# Fitting a minibinder to a Clostridium response regulator

The starting design is a 64-residue minibinder that rests its second and third helices and a loop against the target, a response regulator from Clostridium.

Target sequence: MKKILVINDSKFESYILKDLLTQLGYEVKITNEYSAIYEINNYSPDVVIANLIMKEISGDLLIKKIKDMKKDTKCLLSSCNDLNIEDYRYNKVDGIIKTPVNLEGLSAMLKSFSTVNNKERFSFCPFCGGKIGEQLYAFCPYCGSRLKDENKYKIGL

Starting design: MRRLSPAERAALREQMRELLENGGSGRFPLANFRDPENVMRIVAQYPELALSVFDRLLAEAAAQ

A model of the two together, with the target as the first chain:
């Protein structure tokens, strides 16, 4: 189960989003912009959802700070306005959430991160050179060699 | 989730607007209700959830 940290200076909006995410099966903690960095270190969330407009620091700037500390953490920027993700490339924002959220859209976006986070797949077998593509195999279908835990360093892709 | 009638939704909206105005008096952290229009958009989409969350926030405020 993925852990989600919701960062918003509105308790009302935070509880709404927490309840919706909990309905989707996630473990969720809420915080404000003051405590966000502390919670990143203590809670170690897999996903952060930070609201753009907050009193002390904007969500895009906070995401940049988080990404500088935890490059693998997925960071979503939420807003009631239509945002263009290309405007936040420097901040390394991974996705935009328009609020009020659509449950189906939110679920689809969060699930897409699980697929992307599985980056340890092999493109070619390091033992026989057979093309594996994007399929996830524990053993090479061509030569039978174990591909997962023992061979991670041998894939220089 | 039960859908509210238009009259129930309007009454809910007025109750929440009144709460937002009282929260602006400093009894809540201002950030809890910083954007009343966004609160009302959430109420329109998730009225029963919004009521549940408001009840929790009111209970938290009364306990302080």
């Amino acid at each position: 189960m993925k852990k989600i940290l919701v960062i918003n200076d509105s308790k009302f909006e935070s509880y709404i989003l927490k309840d919706l995410l909990t309905q989707l099966g996630y473990e969720v903690k809420i915080t404000n912009e003051y405590s966000a960095i502390y919670e990143i270190n203590n809670y170690s969330p897999d996903v952060v959802i930070a609201n753009l407009i907050m009193k002390e620091i904007s969500g895009d700037l906070l995401i940049k700070k988080i990404k500088d500390m935890k490059k693998d953490t997925k960071c979503l920027l939420s807003s009631c306005n239509d945002l263009n993700i290309e405007d936040y490339r420097y901040n390394k924002v991974d996705g935009i959430i328009k609020t009020p959220v659509n449950l189906e859209g939110l679920s689809a976006m969060l699930k897409s991160f699980s697929t992307v986070n599985n980056k340890e797949r092999f493109s070619f077998c390091p033992f026989c050179g057979g093309k594996i593509g994007e399929q996830l195999y524990a053993f090479c279908p061509y030569c039978g060699s174990r591909l997962k835990d023992e061979n991670k360093y041998k894939i220089g892709l | 989730m039960r859908r509210l009638s238009p009259a129930e939704r309007a009454a809910l909206r007025e109750q929440m607007r009144e709460l937002l105005e009282n929260g602006g008096s400093g009894r809540f952290p201002l950030a809890n209700f910083r954007d009343p229009e966004n609160v009302m958009r959430i109420v329109a989409q998730y009225p029963e959830l919004a009521l549940s969350v408001f009840d929790r926030l009111l209970a938290e405020a009364a306990a302080q």

Binder residues V39, I42, A50, V53 and L57 gather around the target's F12. Nearby, binder R34 and R56 form salt bridges with target D9 and D19, respectively. All structures and binding changes here are computed by a model, not measured.

Each round makes substitutions in the running best binder, and only those bringing a predicted gain carry forward.

## Round 1

What happens with A31V and A50E?

Result: A large predicted loss, with no reliable placement of the binder. A31 only grazes the target, while A50 lies against target F12, where a charged glutamate probably fits poorly.

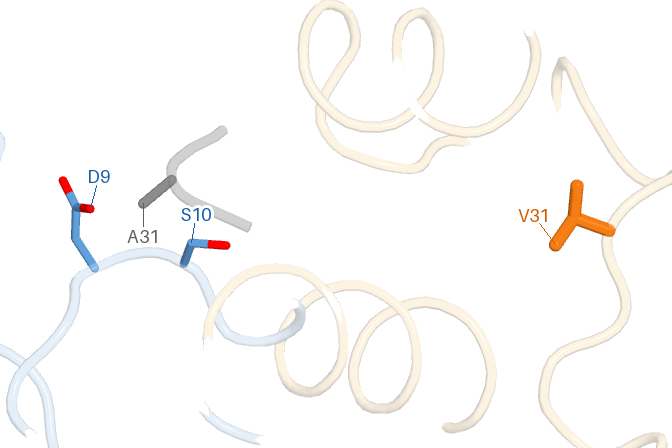
A31V overlaid on the earlier pose, with the old side chain gray, the new orange, and target D9 and S10 blue. The close-ups each come from a single predicted structure, whose polar contacts are dashed; only those that persist from model to model count as bonds in the text.

## Round 2

How do L12F, N32M and N38L fare?

Result: A predicted gain, and all three carry forward. Position 38 trades a hydrogen bond to target E13 for packing against target E13, C80, T99 and P100. Position 32 loses its contacts, and binder position 12 has no steady ones either way. Leucine's nonpolar packing is a plausible cause, though it is not tested alone.

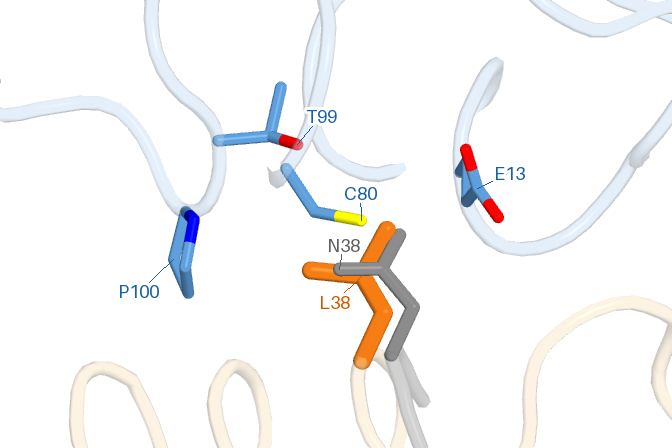
N38L beside target E13, C80, T99 and P100.

## Round 3

What follows from R34H and V39I?

Result: Essentially no predicted change, so the running best stays. In the loop, histidine gives up arginine's salt bridges to target D9 and E13 but hydrogen-bonds to D9, perhaps compensating. Isoleucine, like valine, touches target F12.

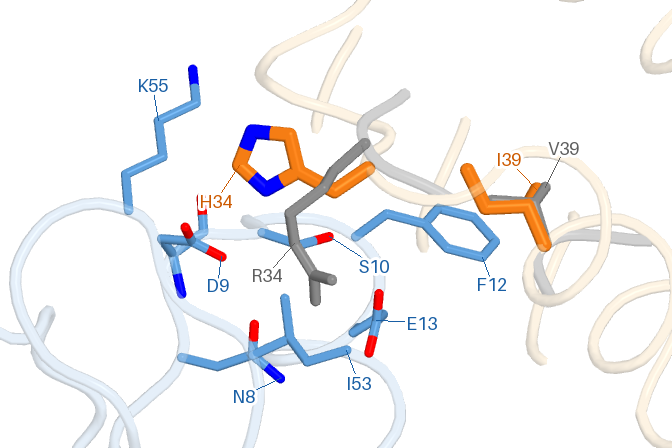
R34H and V39I with target D9, S10, F12 and E13.

## Round 4

Do L38K, R56H and E60A help or hurt?

Result: The predicted loss is large, and the binding mode is uncertain. Lysine brings charge to leucine's packing site, histidine likely weakens the salt bridge to target D19, and alanine cannot keep the hydrogen bond to target Y15. Any could contribute.

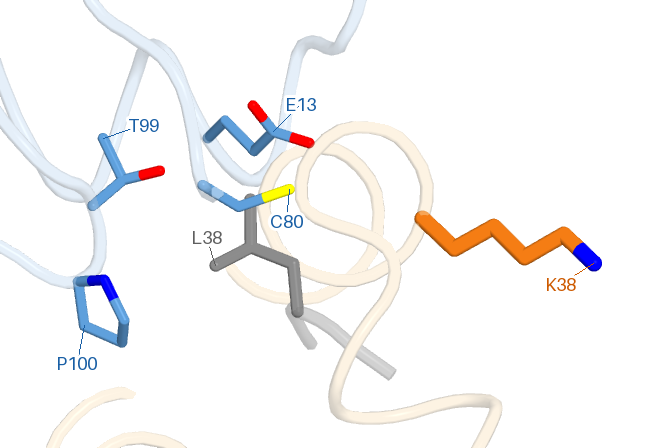
L38K overlaid on the earlier pose, near target E13, C80, T99 and P100.

## Round 5

What do D35E and L57F do?

Result: They bring a large predicted loss. The longer glutamate approaches target E13, suggesting repulsion between like charges. Phenylalanine keeps leucine's contacts with target K11, F12 and Y15, though its bulk may also matter.

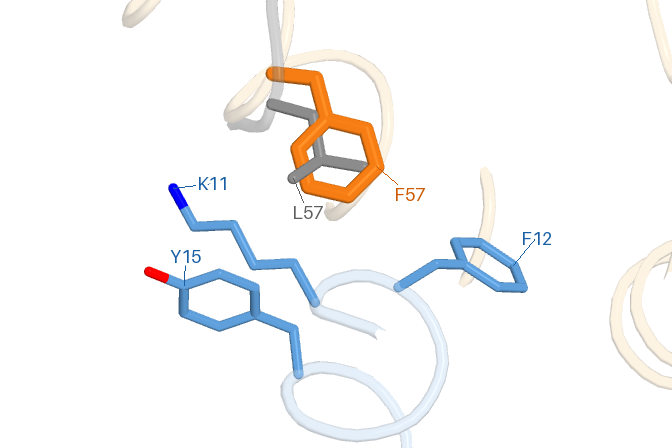
L57F against target K11, F12 and Y15.

## Round 6

How about R34E, R56E and L57V?

Result: A large predicted loss, without a dependable pose. Both arginines pair with target acids, R34 with D9 and E13 and R56 with D19, so reversing their charges probably turns attraction into repulsion.

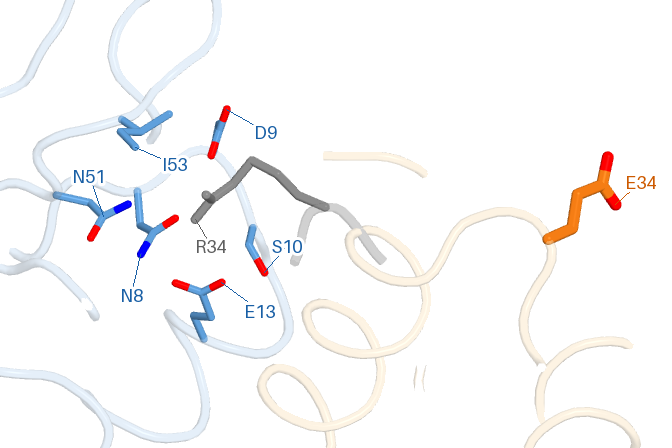
R34E overlaid on the earlier pose, near target N8, D9, E13 and I53.

## Round 7

Where do L30K and D55E lead?

Result: To a predicted gain, and both join the running best. Neither position steadily touches the target before or after. Binder M32 gains a backbone hydrogen bond to target S10, but the contacts offer no direct explanation.

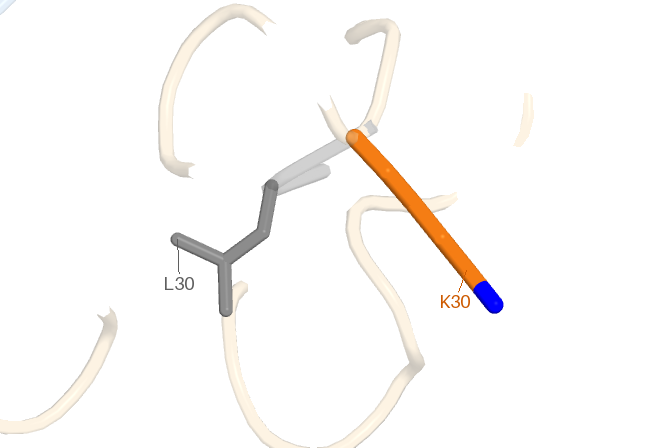
L30K, with the old binder overlaid on the new pose and no target residue close enough to draw.

## Round 8

How does helix 2 take V39L, R41H and I42Y?

Result: With a predicted loss. Positions 39 and 41 keep their partners, target F12 and P100. Tyrosine adds a hydrogen bond to the target's V101 backbone, but binder Q45 loses its own there, and binder L38 leaves target C80. The larger ring may displace its neighbors.

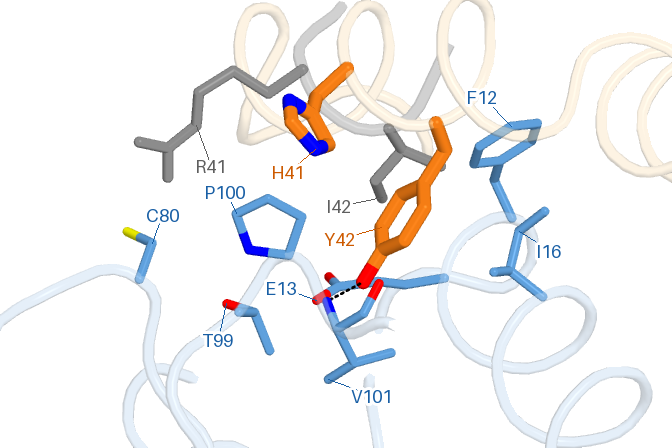
I42Y and R41H with target F12, I16, P100 and V101.

## Round 9

What comes of V53I and E60D?

Result: The pair gives a large predicted loss. Aspartate, one carbon shorter than glutamate, loses the hydrogen bond and most contact with target Y15. Isoleucine still meets target F12, Y15 and I16, but might crowd them.

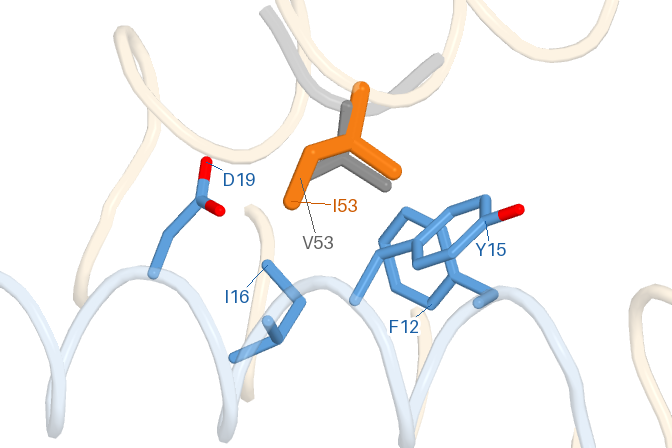
V53I among target F12, Y15, I16 and D19.

## Round 10

What if helix 3 carries V53E and L57V?

Result: A large predicted loss follows, and no convincing complex emerges. Both original side chains cover target F12 and Y15. Burying a charge there is probably costly, and valine has less reach than leucine.

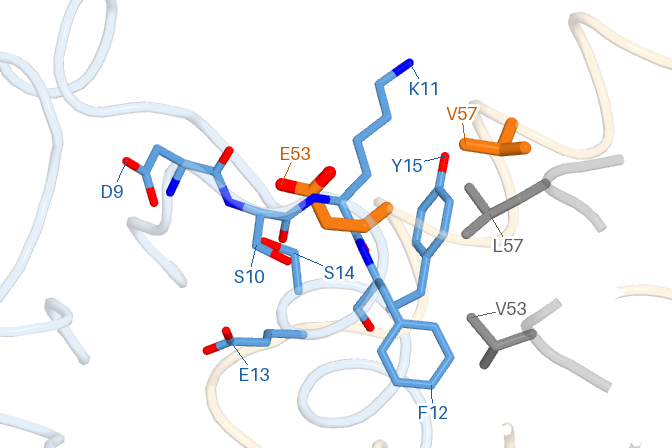
V53E and L57V overlaid on the earlier pose, near target K11, F12 and Y15.

## Round 11

How do I42V and A50Q compare with the running best?

Result: They show a large predicted loss, leaving the pose unresolved. Valine trims a side chain that touches target F12, I16 and P100, while glutamine may be too long and polar for alanine's place beside that F12.

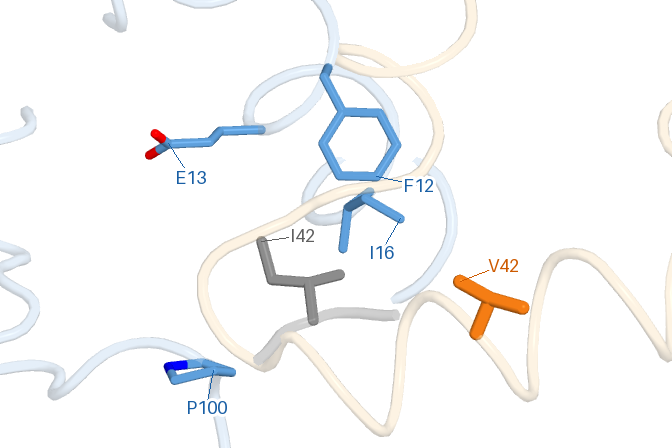
I42V overlaid on the earlier pose, near target F12, I16 and P100.

## Round 12

What happens when V39L accompanies I42F?

Result: A large predicted loss. Leucine stays on target F12, and phenylalanine extends its position's reach to target E13 and T99, yet binder M32, F33 and L38 each lose a contact. As in round 8, extra bulk may disturb the surrounding fit, although both rounds also share V39L.

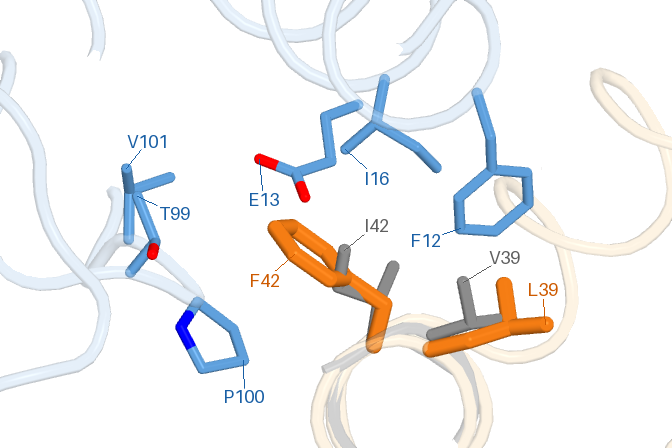
I42F and V39L with target F12, E13, I16, T99 and P100.

## Round 13

What is the effect of F33Q, V53A and L57Y?

Result: The design takes a large predicted loss. Position 33 lets go of target F12, and position 57 of target F12 and Y15. Alanine keeps valine's partners with less surface. Poorer coverage of these aromatic rings probably outweighs new contacts from binder A31 and M32.

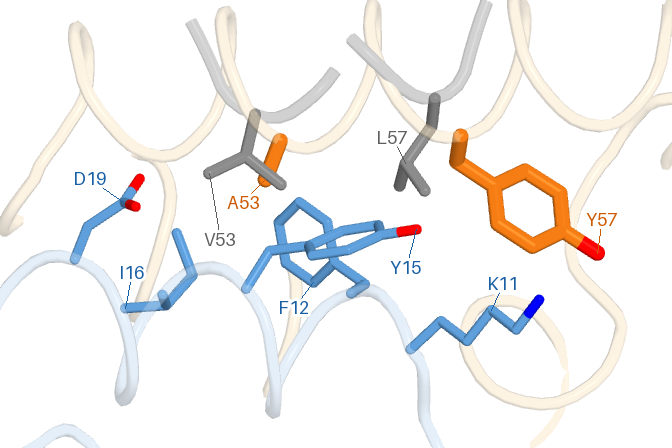
V53A and L57Y with target K11, F12, Y15 and I16.

## Round 14

Which way do Y46Q and E60Y move the design?

Result: Toward a large predicted loss, with no trustworthy pose. Binder Y46 touches target L20 and hydrogen-bonds to the target's V101 backbone, a double role glutamine may not fill. Tyrosine at 60 could also upset the contact with target Y15.

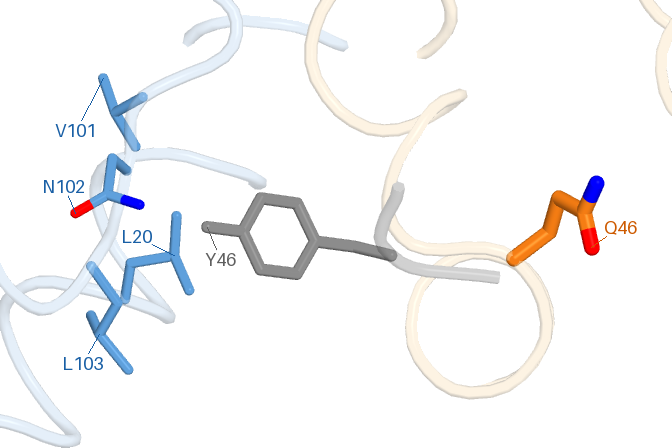
Y46Q overlaid on the earlier pose, near target L20 and V101.

## Round 15

What about A31V, R34A and L57F together?

Result: The predicted loss is large, and the binder's placement is doubtful. Alanine cannot reproduce arginine's salt bridge to target D9 or its hydrogen bond to the target's I53 backbone. The other substitutions both appear in earlier losses, so the blame may be shared.

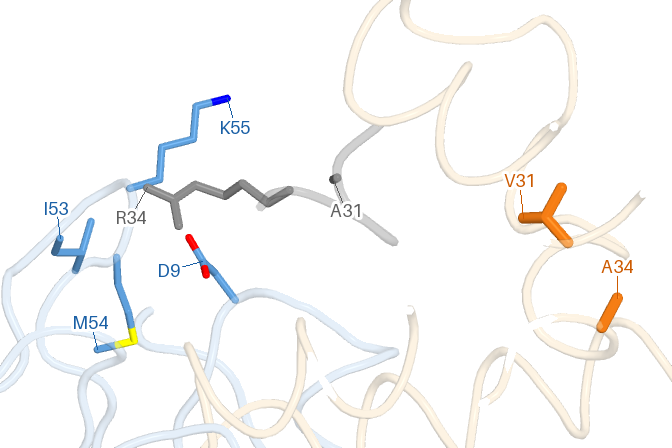
R34A and A31V overlaid on the earlier pose, near target D9 and I53.

## Round 16

How does the loop respond to F28L and D35N?

Result: With a predicted gain, so both are kept. Position 28 still has no steady contact, and 35 still only brushes target E13 and C80. Binder M32 and F33 gain backbone hydrogen bonds to target K11 and S10, respectively. Removing a negative charge near target E13 may let the loop settle, consistent with round 5, though F28L could contribute.

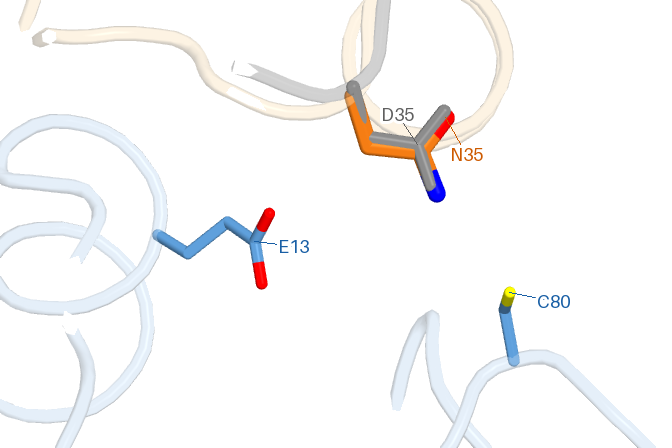
D35N near target E13 and C80.

## Round 17

What do F33W and E60N bring?

Result: A large predicted loss, with no clear binding mode. Tryptophan may be too bulky beside target F12. Asparagine cannot form the salt bridge that E60 now makes with target K11, and may fall short of target Y15.

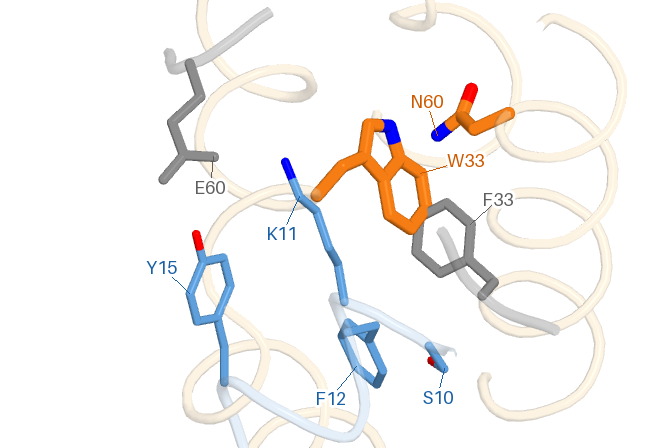
F33W and E60N overlaid on the earlier pose, near target S10, K11, F12 and Y15.

## What this target wants

The overall best design comes from round 16: MRRLSPAERAAFREQMRELLENGGSGRLPKAMFRNPELVMRIVAQYPELALSVFERLLAEAAAQ

It carries L12F, F28L, L30K, N32M, D35N, N38L and D55E, giving a large predicted gain over the start and a confidently modelled interface.

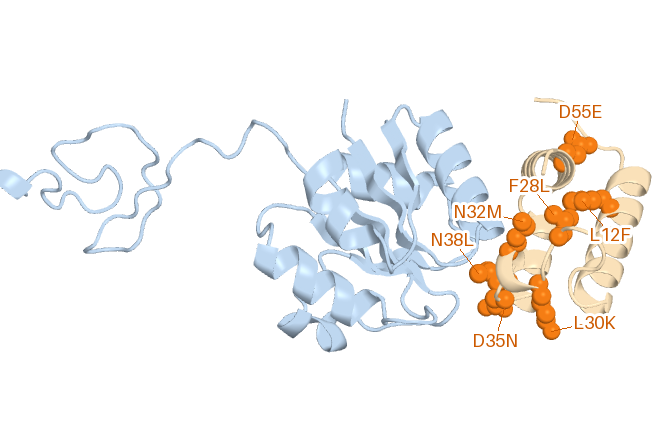
The final complex, with the target pale blue, the binder pale orange, and side chains that differ from the start as orange spheres.

Because substitutions come in groups, preferences at single positions are inferences. The predictions favor a snug nonpolar surface around target F12, Y15 and I16, built from binder F33, V39, I42, L49, A50, V53 and L57, with L38 extending it toward target P100.

At the rim, they favor binder R34 (or possibly histidine) facing target D9, R56 facing target D19, and a full-length glutamate at 60 reaching target K11 and Y15. Binder Q45 and Y46 supply hydrogen bonds to the target's V101 backbone, while the binder's backbone at 32 and 33 holds target S10.

The predictions argue against acids at binder positions 34, 35 and 56, charges at 38, 50 and 53, aromatic rings at 42 and 57, and shorter side chains at 60.